# Shaping a nanobody against a YlbF family regulator

The target is a YlbF family regulator from a Lachnospiraceae bacterium.

Target sequence: MLSDTLTKTARAVSEAIRQTQEYKDYIGQKKLVRANRETSHLIERARYIQEKLMEIPENDRNSDYADSLQDEYEELTENTAVYDYIRAESLYMTMVQETIGTIVEDIDIEL

Starting nanobody, numbered sequentially along its chain: DVQLQASGGGSVQAGGSLRLSCVASQNLDNFLMLGWYRQVPGSQRERVALILLRLTFYAGSVEGRFTISRDNAKNSIYLQMNNLKPEDSAVYYCRAAGRRGYWGQGTQVTVSS

In silico complex, binder last:
Amino acid sequence: MLSDTLTKTARAVSEAIRQTQEYKDYIGQKKLVRANRETSHLIERARYIQEKLMEIPENDRNSDYADSLQDEYEELTENTAVYDYIRAESLYMTMVQETIGTIVEDIDIEL
Amino acid sequence: DVQLQASGGGSVQAGGSLRLSCVASQNLDNFLMLGWYRQVPGSQRERVALILLRLTFYAGSVEGRFTISRDNAKNSIYLQMNNLKPEDSAVYYCRAAGRRGYWGQGTQVTVSS
Repeated sequence: MLSDTLTKTARAVSEAIRQTQEYKDYIGQKKLVRANRETSHLIERARYIQEKLMEIPENDRNSDYADSLQDEYEELTENTAVYDYIRAESLYMTMVQETIGTIVEDIDIEL
Repeated sequence: DVQLQASGGGSVQAGGSLRLSCVASQNLDNFLMLGWYRQVPGSQRERVALILLRLTFYAGSVEGRFTISRDNAKNSIYLQMNNLKPEDSAVYYCRAAGRRGYWGQGTQVTVSS
């Protein structure tokens, strides 16, 4: 259970995140995608491919499987609505990861 | 639109090294994928190296010898090519996949025995 101070501070960080341009752009893109079933399906496929590419061990990244996933991802992202969503999502997740990294760096957690 | 200018090609003996450069007219963070491709006359263009999802991917024929990298401050993508072989001879093209796929003009690499 977090202390009251830590809880309040953590929620303040969440509020700050919601004020970023990255968050606003991502939320806007999520709404557009939810309103368009075809685009939603293409993004679900793109997410699946992202997950599979990230699961491939470094030694297997030159496989025919990895190559076919790269080809399909390229095709999916030629769709502008898919591209805009994925770019907005990527920028948002990067900002969140950097925020978390800053917290970890300053509190002497060893990795 | 995006302009990509590839350079750094040339002639080298087998076993040698070259470093290709590609300068983009925009910040590299605007692109989901950055890569190098090569083409021998009469063949289809093949993907040699790719940066995607902060990971790097290489064709099997160049793995361990080639390294793709980026320098956001210079809007530049690089291909370090070591231990070059005659079969690496080709025109090398950089690619940046933004809202559209953009290609550089190409730079010739020739590796002699």

All structures and binding outcomes here are computed predictions, not measurements.

## The CDR2 and CDR3 contacts

Problem: Binder Leu53 rests on target Gln50 and Leu53, Arg95 pairs with target Glu74, and Arg99 meets target Tyr83 and Asp84. What does p.Leu53Val + p.Arg95Lys + p.Arg99Trp do?

Solution: This candidate is expected to be a weaker binder. No reliable pose emerges, and no single change can be blamed.

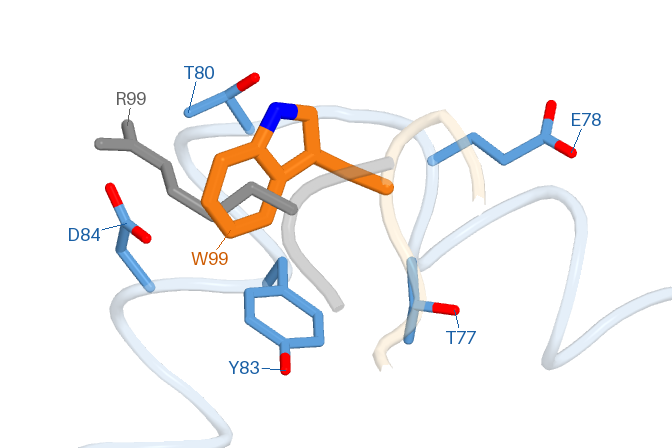
The p.Arg99Trp change (old side chain gray, new orange) beside target Tyr83 and Asp84 (blue). Throughout, dashed lines are the polar contacts of just the one model drawn; the description keeps to bonds found in a majority of the models.

Problem: Binder Phe57 lies against target Leu53, Arg61 and Gln70. How does p.Phe57Asp fare?

Solution: The calculation strongly favors it, and it becomes the parent sequence. Asp57 has no steady partner, but the pose shifts, bringing binder Asp29 to target Arg87 and Leu91. The gain may come from that repositioning.

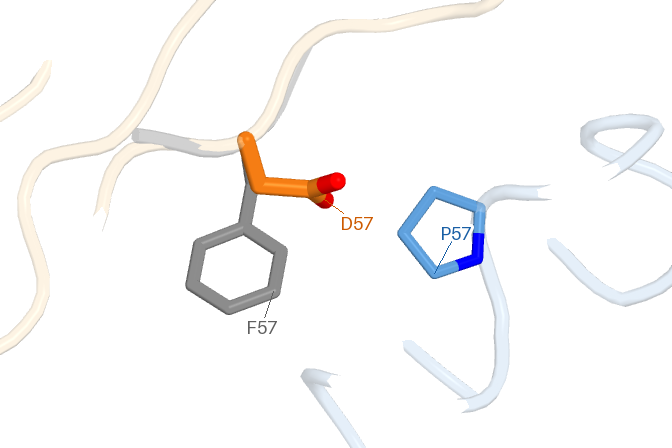
The p.Phe57Asp change near target Pro57, with the old binder overlaid on the new pose.

Problem: Binder Arg99 now leans on target Thr80 and Tyr83. What follows from p.Arg99Asn?

Solution: The predicted effect is strongly negative, with no dependable pose. In this background, the shorter side chain may give up useful packing.

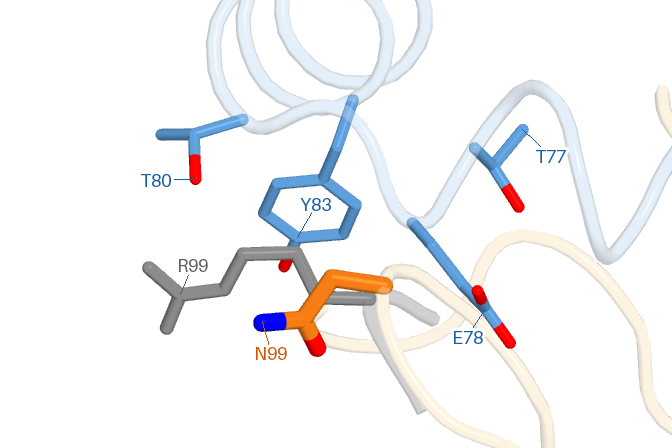
The p.Arg99Asn change, overlaid on the earlier pose near target Thr80 and Tyr83.

## CDR1 against the target helices

Problem: Binder Asn30 hydrogen-bonds to target Arg87 and, through its backbone, to target Tyr83. What does p.Asn30Asp do?

Solution: It is expected to be a stronger binder and is carried forward. Asp30 keeps the backbone bond and forms a salt bridge with Arg87. Charge pairing may help, as may new bonds elsewhere, including binder Arg54 to target Gln97.

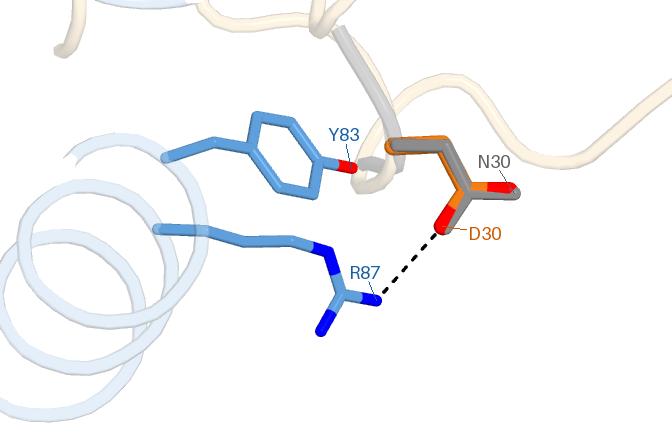
The p.Asn30Asp change beside target Tyr83 and Arg87.

Problem: Binder Leu32 nestles among target Thr77, Tyr83, Ile86 and Arg87. How does p.Leu32Ile compare?

Solution: It is strongly disfavored by the calculation. Ile32 keeps those neighbors and adds target Tyr73, but binder Arg54 loses target Met93 and Gln97. Branching nearer the backbone may disturb the nanobody's seating.

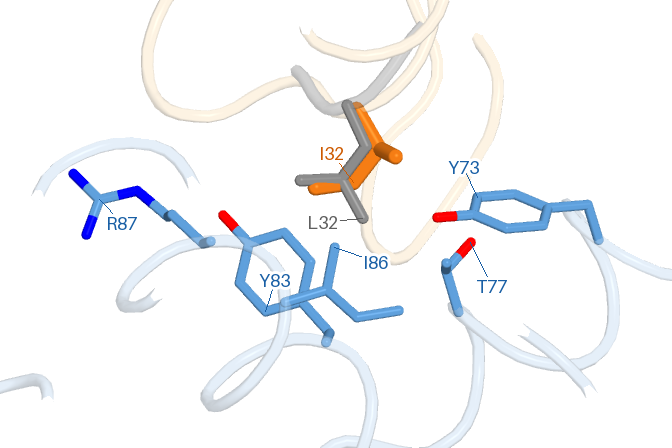
The p.Leu32Ile change among target Tyr73, Thr77, Tyr83, Ile86 and Arg87.

## Across the three loops

Problem: The backbone of binder Tyr58 hydrogen-bonds to target Arg61. What happens with p.Tyr58Asn?

Solution: A weaker binder is expected. Asn58 makes no lasting contact, and binder Leu52 and Leu53 leave target Tyr73 and Ile86, respectively. The ring may help position CDR2.

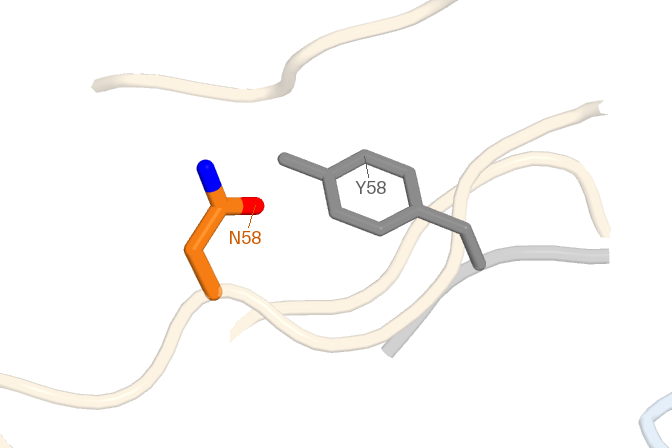
The p.Tyr58Asn change, with the old binder overlaid on the new pose.

Problem: Binder Asp30 pairs with target Arg87, Leu52 touches target Gln50, Met54 and Tyr73, and Arg99 meets target Thr80 and Tyr83. What about p.Asp30Arg + p.Leu52Ile + p.Arg99Lys?

Solution: The calculation strongly disfavors this candidate and cannot place it reliably. Repulsion between binder Arg30 and target Arg87 is plausible, though that change is not isolated.

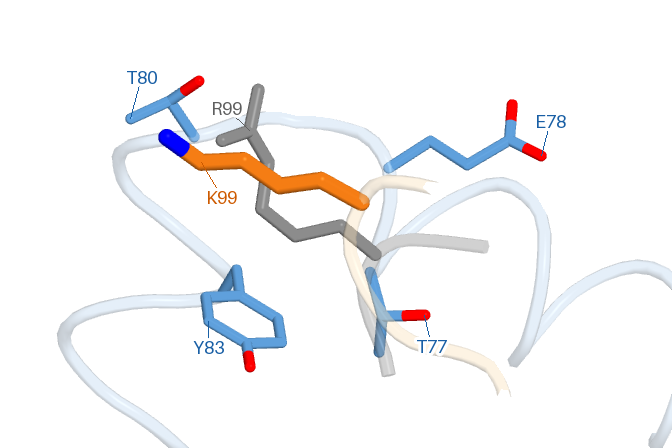
The p.Arg99Lys change near target Thr80 and Tyr83.

Problem: Binder Gly98 makes a backbone hydrogen bond to target Thr77. How does p.Gly98Asp fare?

Solution: A much weaker binder is expected, its pose uncertain. The loop may need glycine's backbone freedom, or tolerate little negative charge near this acidic stretch of the target.

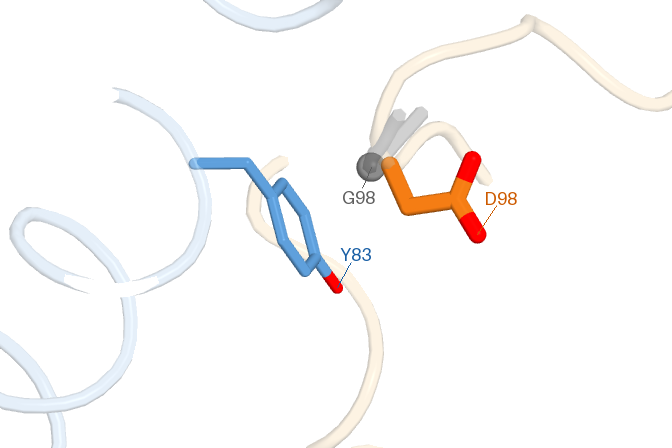
The p.Gly98Asp change near target Tyr83.

Problem: Binder Leu53 touches target Ile86. What does p.Leu53His do?

Solution: The predicted effect is about neutral, so the parent sequence stays. His53 hydrogen-bonds to target Gln50, Tyr73 and Ser90, perhaps only offsetting the lost nonpolar contact.

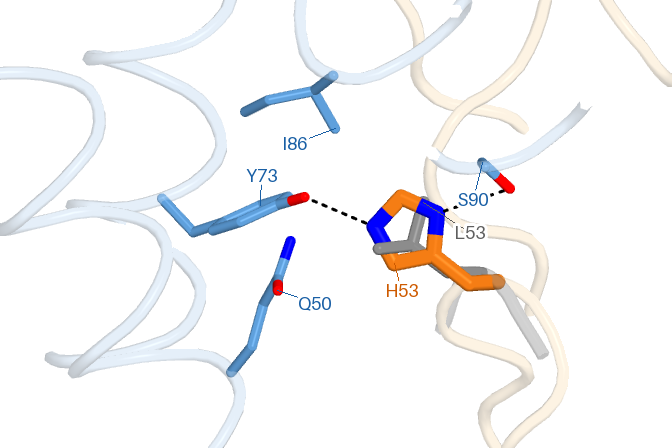
The p.Leu53His change among target Gln50, Tyr73, Ile86 and Ser90.

Problem: Binder Asp29 touches target Leu91 and bonds through its backbone to target Arg87. What follows from p.Asp29Glu?

Solution: The predicted effect is negative. Both contacts persist, leaving no local explanation, although binder Arg47 in the framework loses bonds to target Arg61 and Asn62.

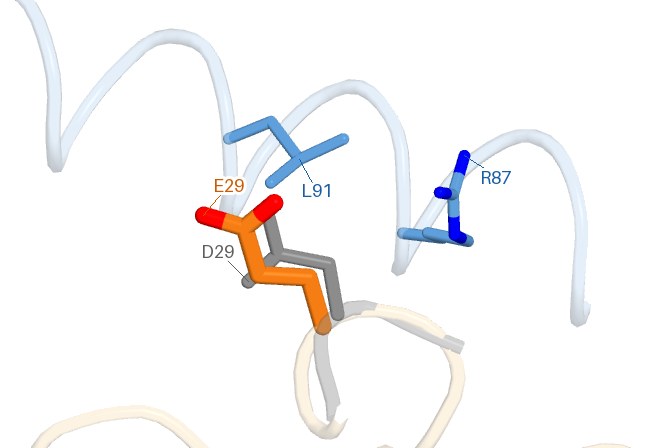
The p.Asp29Glu change beside target Arg87 and Leu91.

Problem: Binder Tyr58, Gly98 and Arg99 hydrogen-bond to target Arg61, Thr77 and Thr80, respectively. How does p.Tyr58Leu + p.Gly98Glu + p.Arg99Val compare?

Solution: It is strongly disfavored by the calculation, with no convincing pose. An acid replacing Gly98 is again suspect, but any of the changes could contribute.

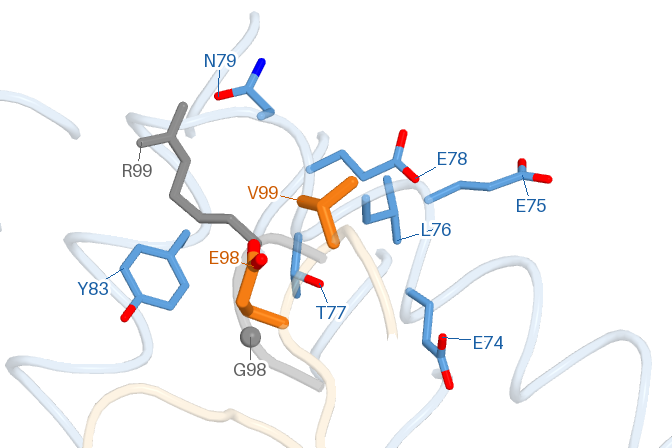
The p.Gly98Glu + p.Arg99Val changes, overlaid on the earlier pose near target Glu74, Thr77, Glu78 and Tyr83.

Problem: Binder Ala97 sits against target Glu74. What does p.Ala97Gly do?

Solution: The predicted effect is large and negative, and the complex becomes uncertain. Removing the methyl group probably costs packing and loosens CDR3.

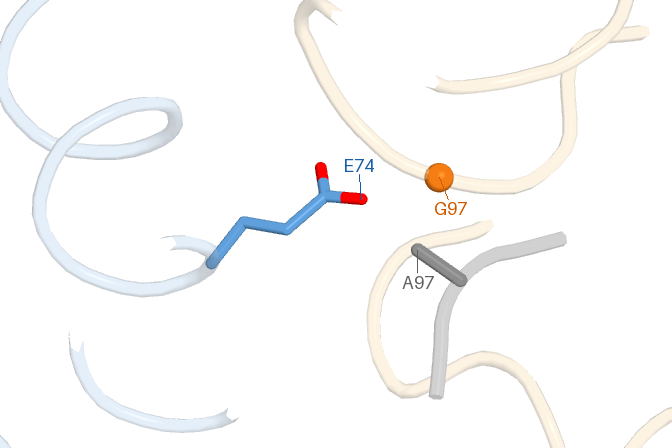
The p.Ala97Gly change beside target Glu74.

## The CDR1 surface around target Arg87

Problem: Binder Leu32 sits between target Thr77, Tyr83, Ile86 and Arg87. What happens with p.Leu32Tyr?

Solution: This candidate is expected to be a far weaker binder. It finds no trustworthy pose, perhaps because the phenol ring is too bulky here.

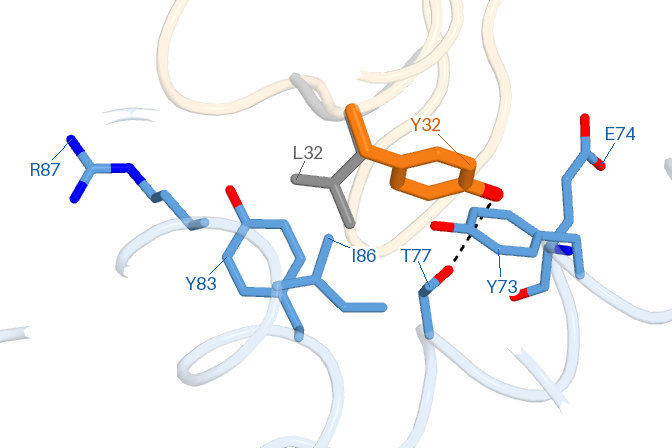
The p.Leu32Tyr change among target Tyr73, Thr77, Tyr83 and Ile86.

Problem: Binder Asp29 contacts target Arg87 and Leu91. How does p.Asp29Gln fare?

Solution: The calculation disfavors it, although both contacts remain. Since glutamate also does worse, side-chain length may matter beyond charge alone.

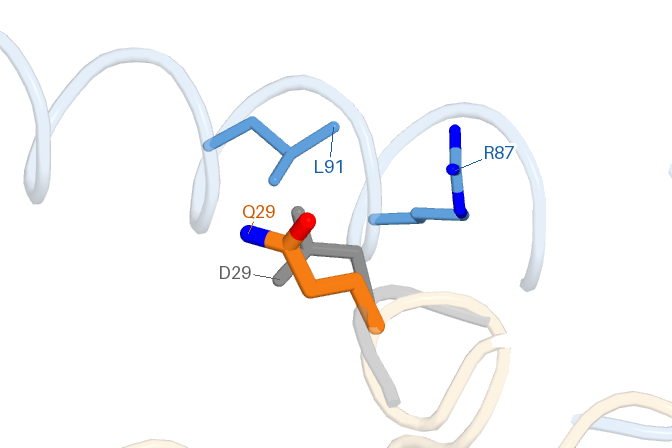
The p.Asp29Gln change beside target Arg87 and Leu91.

Problem: With binder Leu32 still against target Thr77, Tyr83, Ile86 and Arg87, what does p.Leu32Phe do?

Solution: The predicted effect is strongly negative. Phe32 adds target Tyr73, but binder Asp29 loses its bond to target Arg87. Together, the replacements suggest that this site selects for leucine's shape.

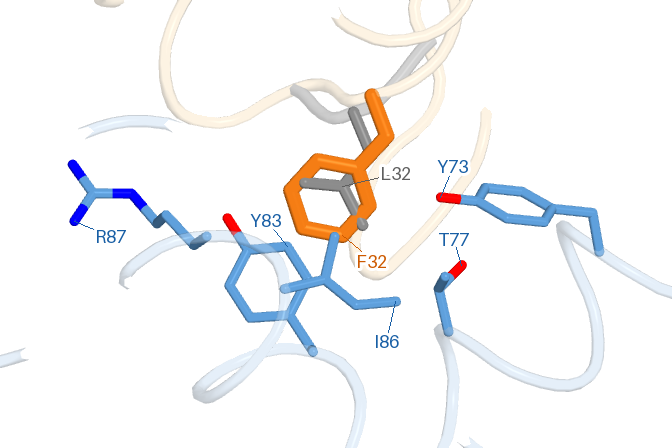
The p.Leu32Phe change among target Tyr73, Thr77, Tyr83, Ile86 and Arg87.

## Polar and charged positions in the loops

Problem: Binder Leu55 and Asp57 touch target Met54, Asp57 now pairs with target Arg61, and Arg99 meets target Thr80 and Tyr83. What follows from p.Leu55Asn + p.Asp57Phe + p.Arg99Asn?

Solution: The predicted effect is positive, making this the parent sequence. Asn55 retains target Met54, while Phe57 covers target Leu53 and Met54. Asn99 rests on target Tyr83 and hydrogen-bonds to target Thr80 and the backbone of target Thr77 and Glu78. Asn99 alone does badly and Phe57 reverses an earlier gain, so their value apparently depends on context. No single change earns the credit.

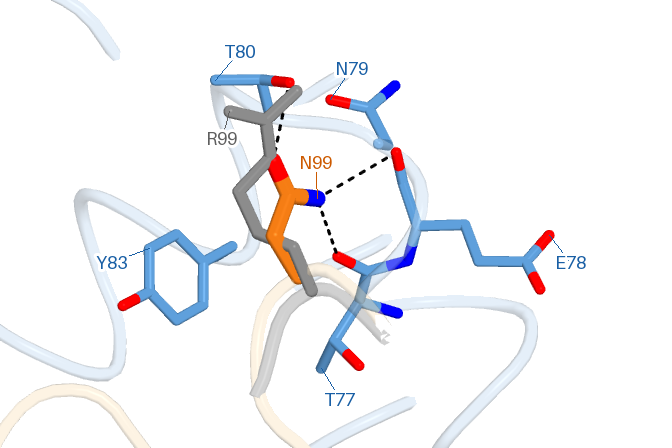
The p.Arg99Asn change beside target Thr77, Glu78, Thr80 and Tyr83.

Problem: Binder Arg54 hydrogen-bonds to target Gln97. What about p.Arg54Val?

Solution: The calculation has no clear preference, and arginine stays. Val54 only grazes target Thr94. The lost bond may be dispensable, or offset by gains such as binder Phe57 reaching target Arg61.

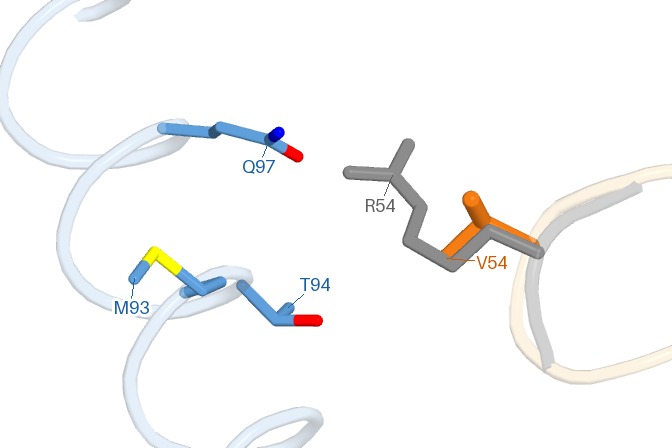
The p.Arg54Val change near target Met93, Thr94 and Gln97.

Problem: Binder Arg95 forms a salt bridge with target Glu74. How does p.Arg95Ser compare?

Solution: A much weaker binder is expected. Short, uncharged Ser95 has no stable partner while other contacts hold, suggesting that the salt bridge matters greatly.

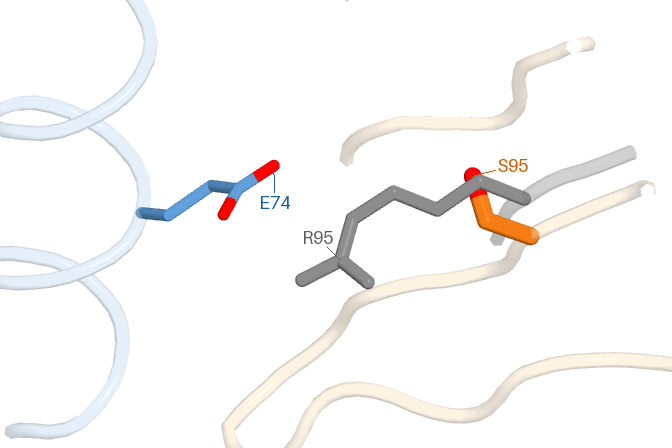
The p.Arg95Ser change near target Glu74.

Problem: Binder Asp30 pairs with target Arg87 and bonds through its backbone to target Tyr83. What does p.Asp30Tyr do?

Solution: Predicted binding is about unchanged, and aspartate stays. Tyr30 keeps only the backbone bond, so this salt bridge appears optional.

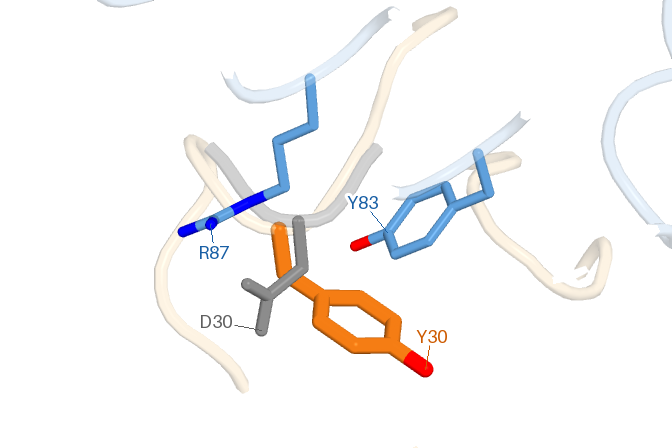
The p.Asp30Tyr change beside target Tyr83 and Arg87.

## The whole interface

The best design carries p.Asn30Asp + p.Leu55Asn + p.Arg99Asn, with position 57 back at phenylalanine. It is expected to be a far stronger binder than the starting nanobody, and its interface is modelled with confidence.

Final sequence: DVQLQASGGGSVQAGGSLRLSCVASQNLDDFLMLGWYRQVPGSQRERVALILLRNTFYAGSVEGRFTISRDNAKNSIYLQMNNLKPEDSAVYYCRAAGNRGYWGQGTQVTVSS

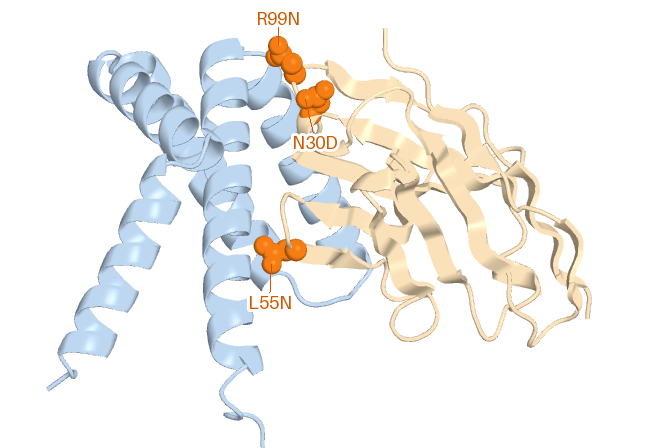
The final complex, target pale blue and binder pale orange, with side chains that differ from the start as orange spheres.

In CDR1, the predictions favor leucine at binder position 32, against target Thr77, Tyr83, Ile86 and Arg87, and a short aspartate at 29. Position 30 accepts aspartate or tyrosine, both keeping the backbone bond to target Tyr83.

In CDR3, they favor Arg95 and Ala97 at target Glu74, and Gly98 at target Thr77. Asparagine at 99 suits the target's backbone there, but is favored only in the candidate that also has Asn55 and Phe57, both against target Met54. CDR2 is more forgiving, tolerating histidine at 53 or valine at 54, though Tyr58 seems worth keeping.

The predictions argue against isoleucine or aromatic rings at binder position 32, longer side chains at 29, acids at 98, and removing either the charge of Arg95 or the methyl group of Ala97.